Student: One of the target's glutamates stands out at this site, a charge among oily side chains. The target is a LytTR family transcriptional regulator from Bacteroides, possibly just one domain of it.

Target sequence: MENGISFETPQDSFIEVTGELYQMNSILNREATLIINISHIVAVRKDKDKACFYLINGLRIRTQRQYYEVEQTLIGKCNFIGTV

Starting minibinder: QLNEDNPILFFVPQKDGTIYPILGYYPKPSDFTVVFDDETDILTVTFENGDVVELDVDELAAQR

Predicted structure:
């Protein structure tokens, strides 16, 4: 037990992703594992059947995760507005 | 032939600090850039071929 007061910050939701890490279409790492705060994700698109994450700092991570599994996970963690 | 199976899940920050996901379907897979203008509440998505989609996030959020 930690007797200190836990500093209250906004509770962030994090996900762990593994994949090819890109910046400006240049690969930085063929197999990177990142722990990503959902608030830093700008978009996720389906690349064939895999999820590709677009991050706020301009990084992209192309994962081997099924897009629809990632979609379901992220929608469940956020206050979904709707489909357009 | 249309390819309706190209979803993009966008994440839009709100003024109160919450994140609202928006799901859209587009005819061709493509990389894109996303810009949110917090003065107009317009999310602008620009695809590699130059196509532009504008989403009025405030209008979408007001429907809830």
């Amino acid at each position: 037990m930690e007797n200190g007061i836990s500093f209250e910050t906004p509770q962030d939701s994090f996900i762990e992703v593994t994949g090819e890490l890109y910046q400006m279409n240049s690969i930085l790492n063929r197999e990177a594992t990142l722990i990503i705060n959902i608030s830093h994700i700008v978009a996720v698109r389906k690349d064939k059947d895999k999820a590709c994450f677009y991050l706020i700092n301009g990084l992209r991570i192309r994962t081997q995760r099924q897009y629809y599994e990632v979609e379901q996970t992220l929608i469940g963690k956020c206050n979904f507005i709707g489909t357009v | 032939q249309l390819n309706e199976d190209n979803p993009i899940l966008f994440f839009v920050p709100q003024k109160d600090g919450t994140i609202y996901p928006i799901l859209g379907y587009y005819p061709k897979p493509s990389d894109f850039t996303v810009v949110f203008d917090d003065e107009t509440d317009i999310l602008t998505v620009t695809f590699e071929n130059g196509d532009v989609v504008e989403l009025d996030v405030d209008e979408l959020a007001a429907q809830r």

How does the binder meet that glutamate?

Tutor: That is target E71, on a helix, and binder L9 and L23 lie against it. The binder's first strand pairs with the target backbone at V42, V44 and K46, while its second follows the target's tail from I81 to V84. All the structures and binding outcomes here are predicted rather than measured.

Student: What does P7D+F32V do in the first trial?

Tutor: It scores far below the start. Binder P7, on the first strand, sits against target K46 and Y67, and F32, on the third, covers target A43, R45 and Y54. The variant has no reliable placement, and the effects of the two changes can't be separated.

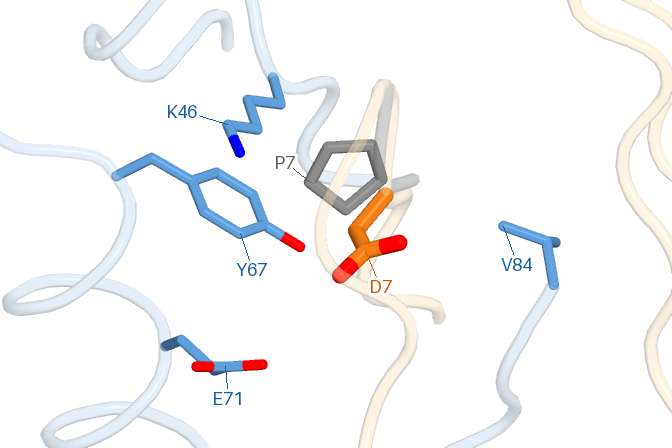
P7D near target K46, Y67, E71 and V84, with the old side chain gray, the new one orange and the target's residues blue. Here and below, any dashes link polar atoms that lie close in one sampled model; the discussion ignores those that don't recur across predictions.

Student: How about I8F+S30Y?

Tutor: That pair is expected to hurt badly. Binder I8, on the first strand, rests on target R45, while S30, in a loop, only grazes target R45 and Y54. Two added rings might crowd that area, but the variant's position is too uncertain to tell.

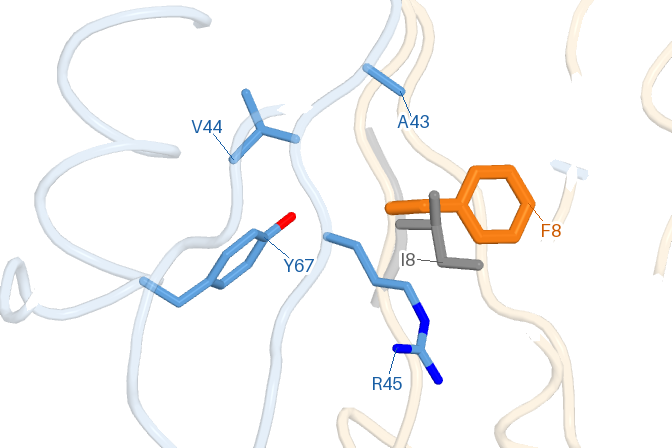
I8F with target A43, V44, R45 and Y67.

Student: And P7V alone?

Tutor: It is predicted to bind much more weakly. Proline's contacts with target K46 and Y67 give way to an uncertain arrangement. Valine is also small and nonpolar, so the ring's shape or its restraint on the backbone probably matters.

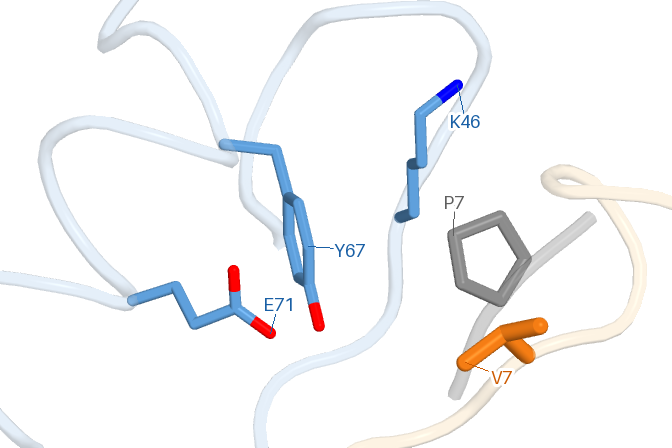
P7V beside target K46, Y67 and E71.

Student: What happens with L23N?

Tutor: The design scores far below the start. Binder L23, on the second strand, touches target E71, F80 and T83 and makes backbone hydrogen bonds with G82 and V84. No dependable complex emerges with asparagine, which may be too short and polar to cover that surface.

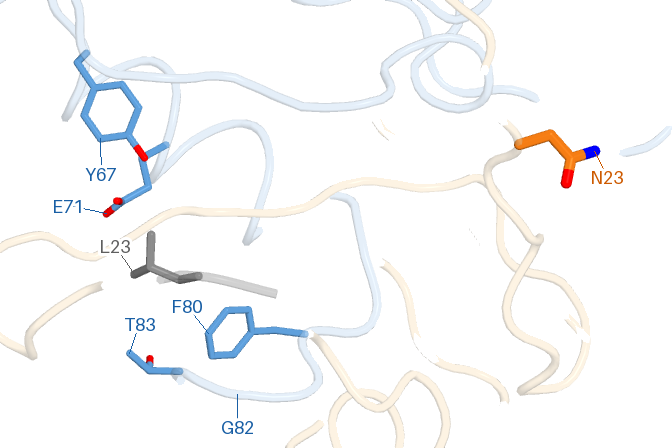
L23N laid onto the earlier design's pose, with target Y67, E71, F80, G82 and T83.

Student: What about L9R?

Tutor: It is expected to hurt a great deal. Binder L9 pairs with the backbone of target V44 and leans on E71 and I75. Arginine could in principle pair with the glutamate, but the variant can't be placed confidently. Losing nonpolar contact with I75 is a plausible cost.

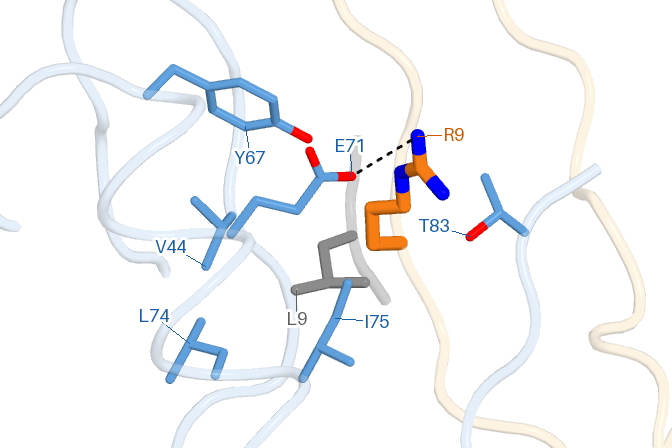
L9R among target V44, Y67, E71, L74 and I75.

Student: How does F11D fare?

Tutor: Much weaker binding is predicted. Binder F11, on the first strand, nestles against target I41, V42, L74 and C78. Aspartate leaves the binding arrangement unresolved, probably because burying a charge in that oily patch is costly.

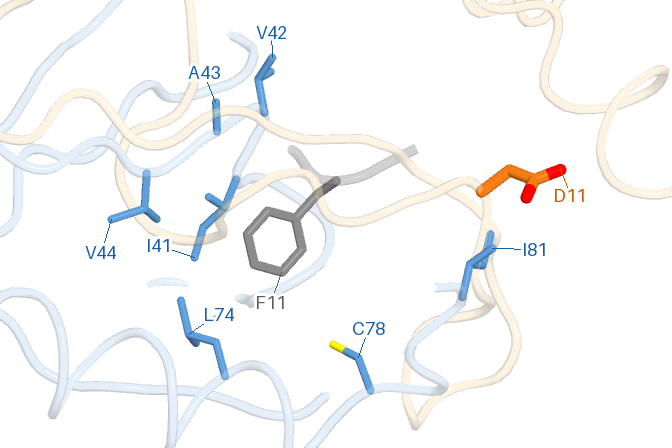
F11D laid onto the earlier design's pose, with target I41, V42, L74 and C78.

Student: And F11L+L23R?

Tutor: This scores above the start and becomes the current lead. Binder L11 keeps target I41, L74 and the backbone bond to V42, though it loses C78. Binder R23 retains its backbone bonds and contact with target F80, and forms a salt bridge to E71 and a hydrogen bond to T83. Its long stem may cover what asparagine can't, but either change could account for the gain.

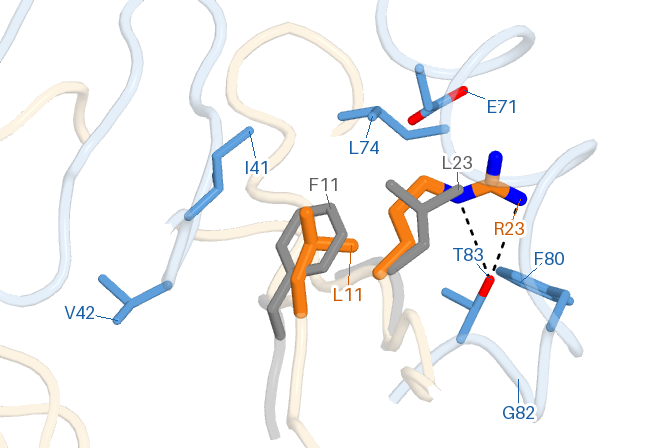
F11L+L23R with target I41, V42, E71, L74, F80 and T83.

Student: From there, what does R23L+Y25T do?

Tutor: It is predicted to bind more tightly, so the current lead now carries F11L+Y25T. The restored L23 gives up the salt bridge but still touches target E71. Farther along the second strand, Y25 rests on target T83, whereas T25 just brushes V84. Binder Y20 gains a hydrogen bond to the backbone of target G82, and binder V34 meets target V42. These contacts don't clearly explain the gain, though the salt bridge appears dispensable.

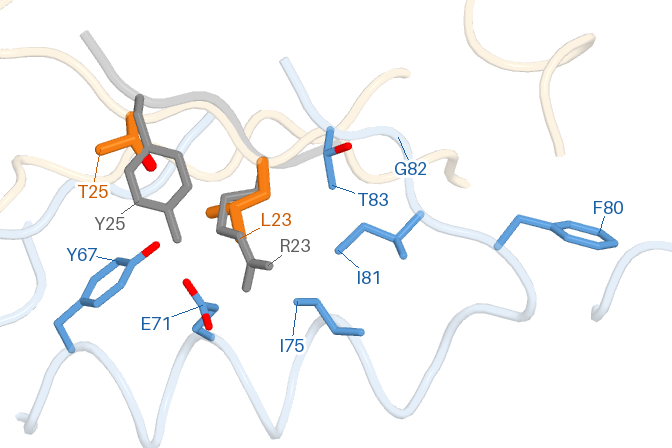
R23L+Y25T with target E71, F80, G82 and T83.

Student: What comes of G24L?

Tutor: It scores below the current lead. Binder G24, on the second strand, skims target V84, while leucine finds no lasting contact. Its neighbor L23 loses target E71, the bond from binder Y20 to target G82 goes, and binder D31 loses its salt bridge to target R45. The added bulk may shift the strand.

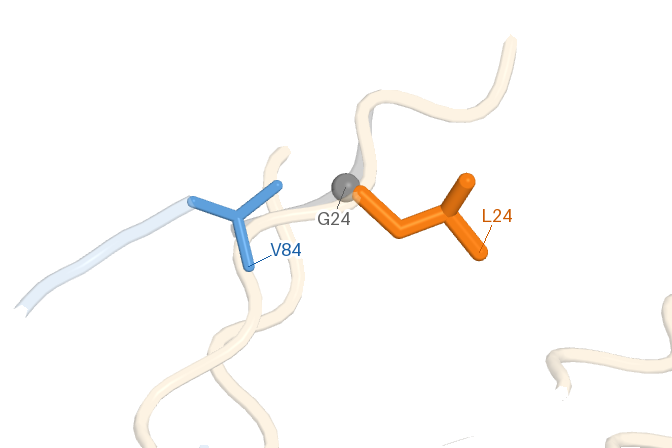
G24L shown with target V84.

Student: How about P7I?

Tutor: That is expected to hurt severely. Isoleucine keeps the backbone bond to target K46 and touches K46 and Y67, but misses Y68, which proline reaches in the current lead. The salt bridge from binder D31 to target R45 also disappears. As with valine, being nonpolar seems a poor substitute for proline's geometry.

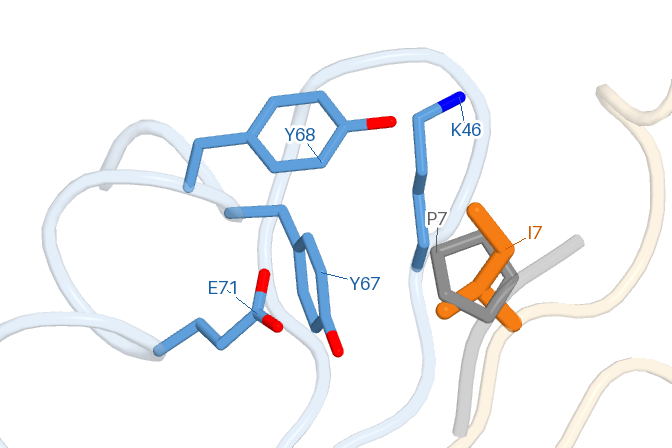
P7I near target K46, Y67, Y68 and E71.

Student: And L55F?

Tutor: Predicted binding is about the same, and the current lead stays. Either side chain, on the binder's fifth strand, touches target V84. Binder I22 picks up target G82, without an evident benefit.

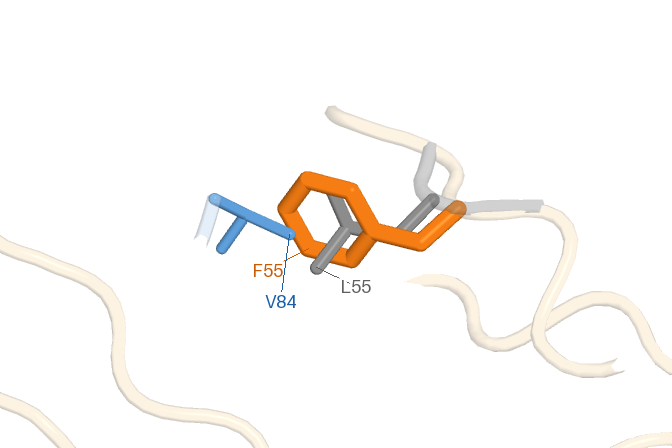
L55F beside target V84.

Student: What does F10W+T18N give?

Tutor: A design that scores far below the current lead. On the first strand, W10 sits on target A43 just as F10 does. On the second, T18 has no stable partner and N18 hardly reaches target T9. Binder Y20 loses its bond to target G82, and binder P21 loses contact with target I81. Tryptophan's bulk might disturb the fit, but this trial doesn't isolate it.

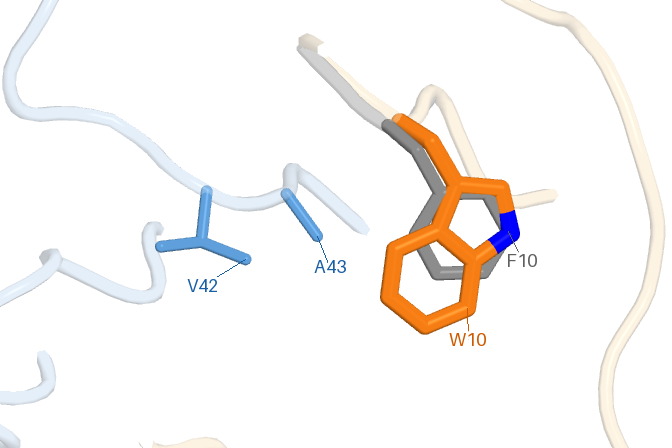
F10W with target V42 and A43.

Student: What about P21A?

Tutor: It is expected to help, and it joins the current lead. Going in, binder P21 touches target C78, F80 and I81, with a backbone bond to G82. A21 keeps F80 and bonds instead to the backbones of N79 and I81. Binder I19 also gains a backbone bond to target N79 and contact with I38, while binder P13 reaches target S39. Alanine has the backbone NH that proline lacks, which likely lets the second strand pair more fully and outweighs a few contacts lost elsewhere.

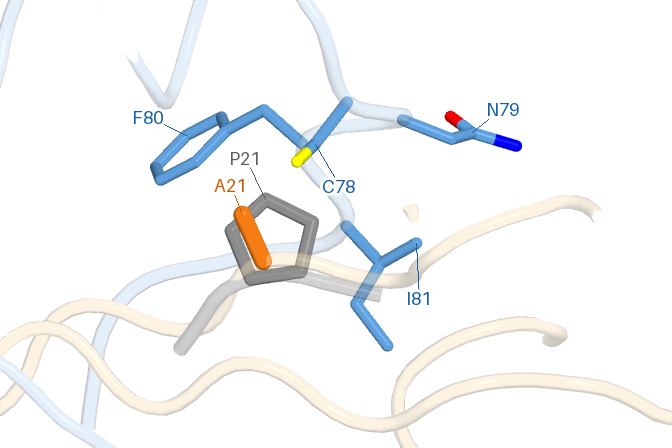
P21A alongside target C78, N79, F80 and I81.

Student: How does I8K+F32Y do?

Tutor: It is predicted to bind far more weakly. Where I8 rests on target R45, K8 only brushes V44, R45 and Y67. Binder Y32 keeps phenylalanine's packing partners but loses a hydrogen bond from its backbone to target R60. Repulsion between lysine and R45 is possible, though the added hydroxyl could also contribute.

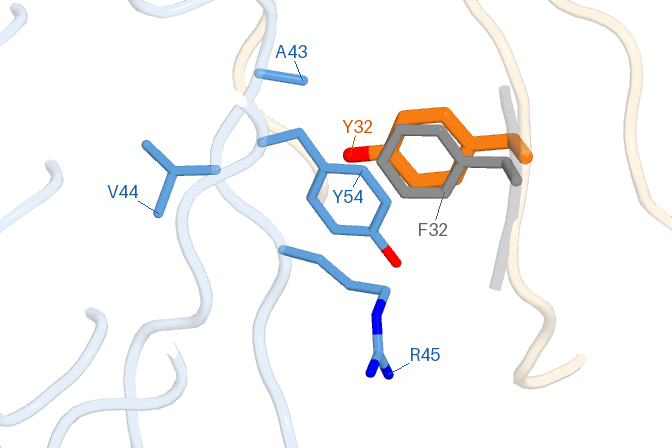
F32Y with target A43, V44, R45 and Y54.

Student: And I8E+I19V?

Tutor: This also scores far below the current lead. Binder E8 touches target R45 without forming a salt bridge. Binder V19 preserves isoleucine's contacts with target I38, S39, C78 and N79, while binder F32 loses its bond to target R60. The contacts explain little of so large a drop. Position 8 may need isoleucine's preference for strands more than any charge, but each replacement comes with a second change.

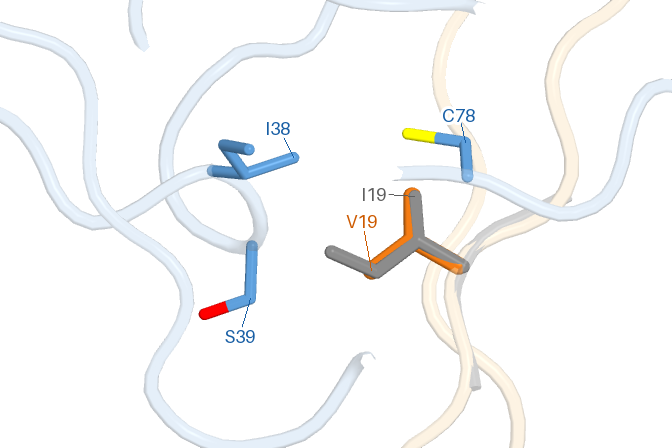
I19V near target I38, S39 and C78.

Student: What happens with L9W+R64T?

Tutor: The pair is expected to hurt. Binder W9 keeps target V44 and I75, adds F80 and hydrogen bonds to Y67 and E71, but loses L74. At the binder's end, T64 touches target I81 as R64 does. Meanwhile binder P7, I19 and A21 lose target Y68, S39 and F80, respectively. The large ring may win its contacts at their expense, although R64T could share the blame.

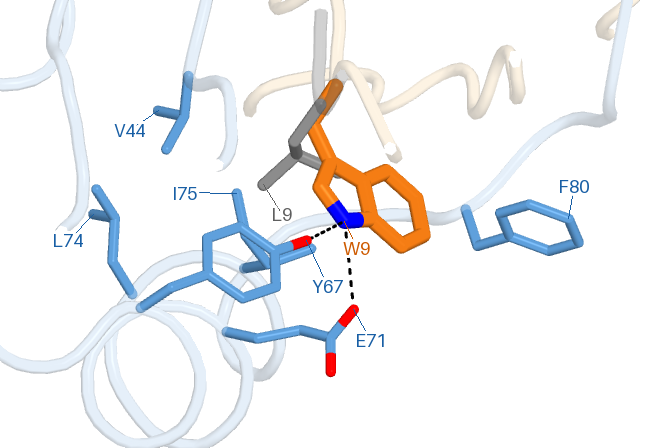
L9W among target V44, Y67, E71, L74, I75 and F80.

Student: How about T18K?

Tutor: It scores about level with the current lead and isn't carried forward. Unlike threonine, K18 reaches target N79. Binder D31 recovers a salt bridge to target R45, while binder V34 loses target V42. This tolerance hints that tryptophan is the larger problem in F10W+T18N, without proving it.

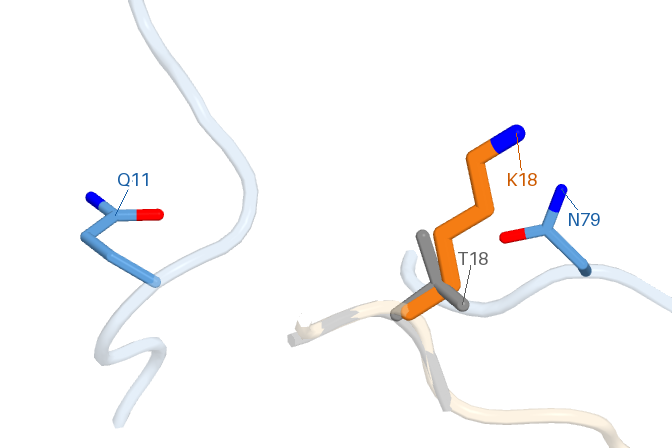
T18K with target Q11 and N79.

Student: Which design ranks highest overall?

Tutor: The one carrying F11L+P21A+Y25T. It scores far above the start, and its interface is confidently predicted.

Final sequence: QLNEDNPILFLVPQKDGTIYAILGTYPKPSDFTVVFDDETDILTVTFENGDVVELDVDELAAQR

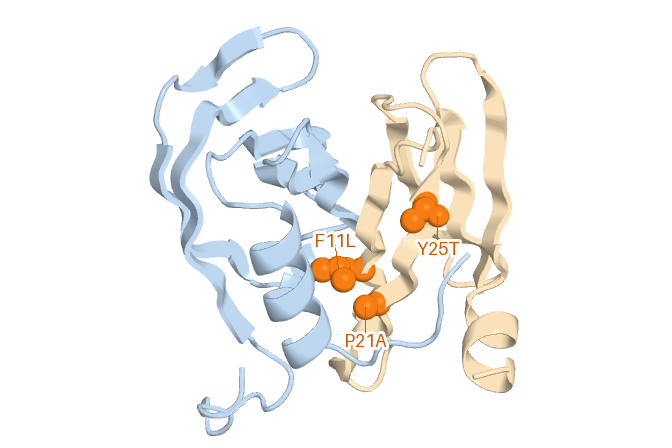
The whole final complex, with the target pale blue, the binder pale orange and the side chains of F11L+P21A+Y25T as orange spheres.

Student: So what does this target want from a binder?

Tutor: The predictions favor two strands that pair with its backbone, one along target V42 to K46 and the other along N79 to V84. On the binder's first strand, they favor proline at 7, probably isoleucine at 8 and phenylalanine at 10, and leucines at 9 and 11 against the target's oily I41, L74 and I75.

On the second strand, they favor alanine at 21, with its NH free to bond, and a side chain such as leucine at 23 that reaches target E71 and F80. Only P21A shows a gain alone, since L11 and T25 each arrive with another change. Around this core, the best design keeps binder F32 on target A43, R45 and Y54, binder D31 paired with target R60, and nonpolar side chains around target V84.

The predictions argue against charges at binder positions 9 and 11, a short polar residue at 23, bulk at 24 and, less certainly, tryptophan at 9 or 10. Proline has to be judged by position: it is favored at 7, but at 21 it appears to cost a backbone hydrogen bond.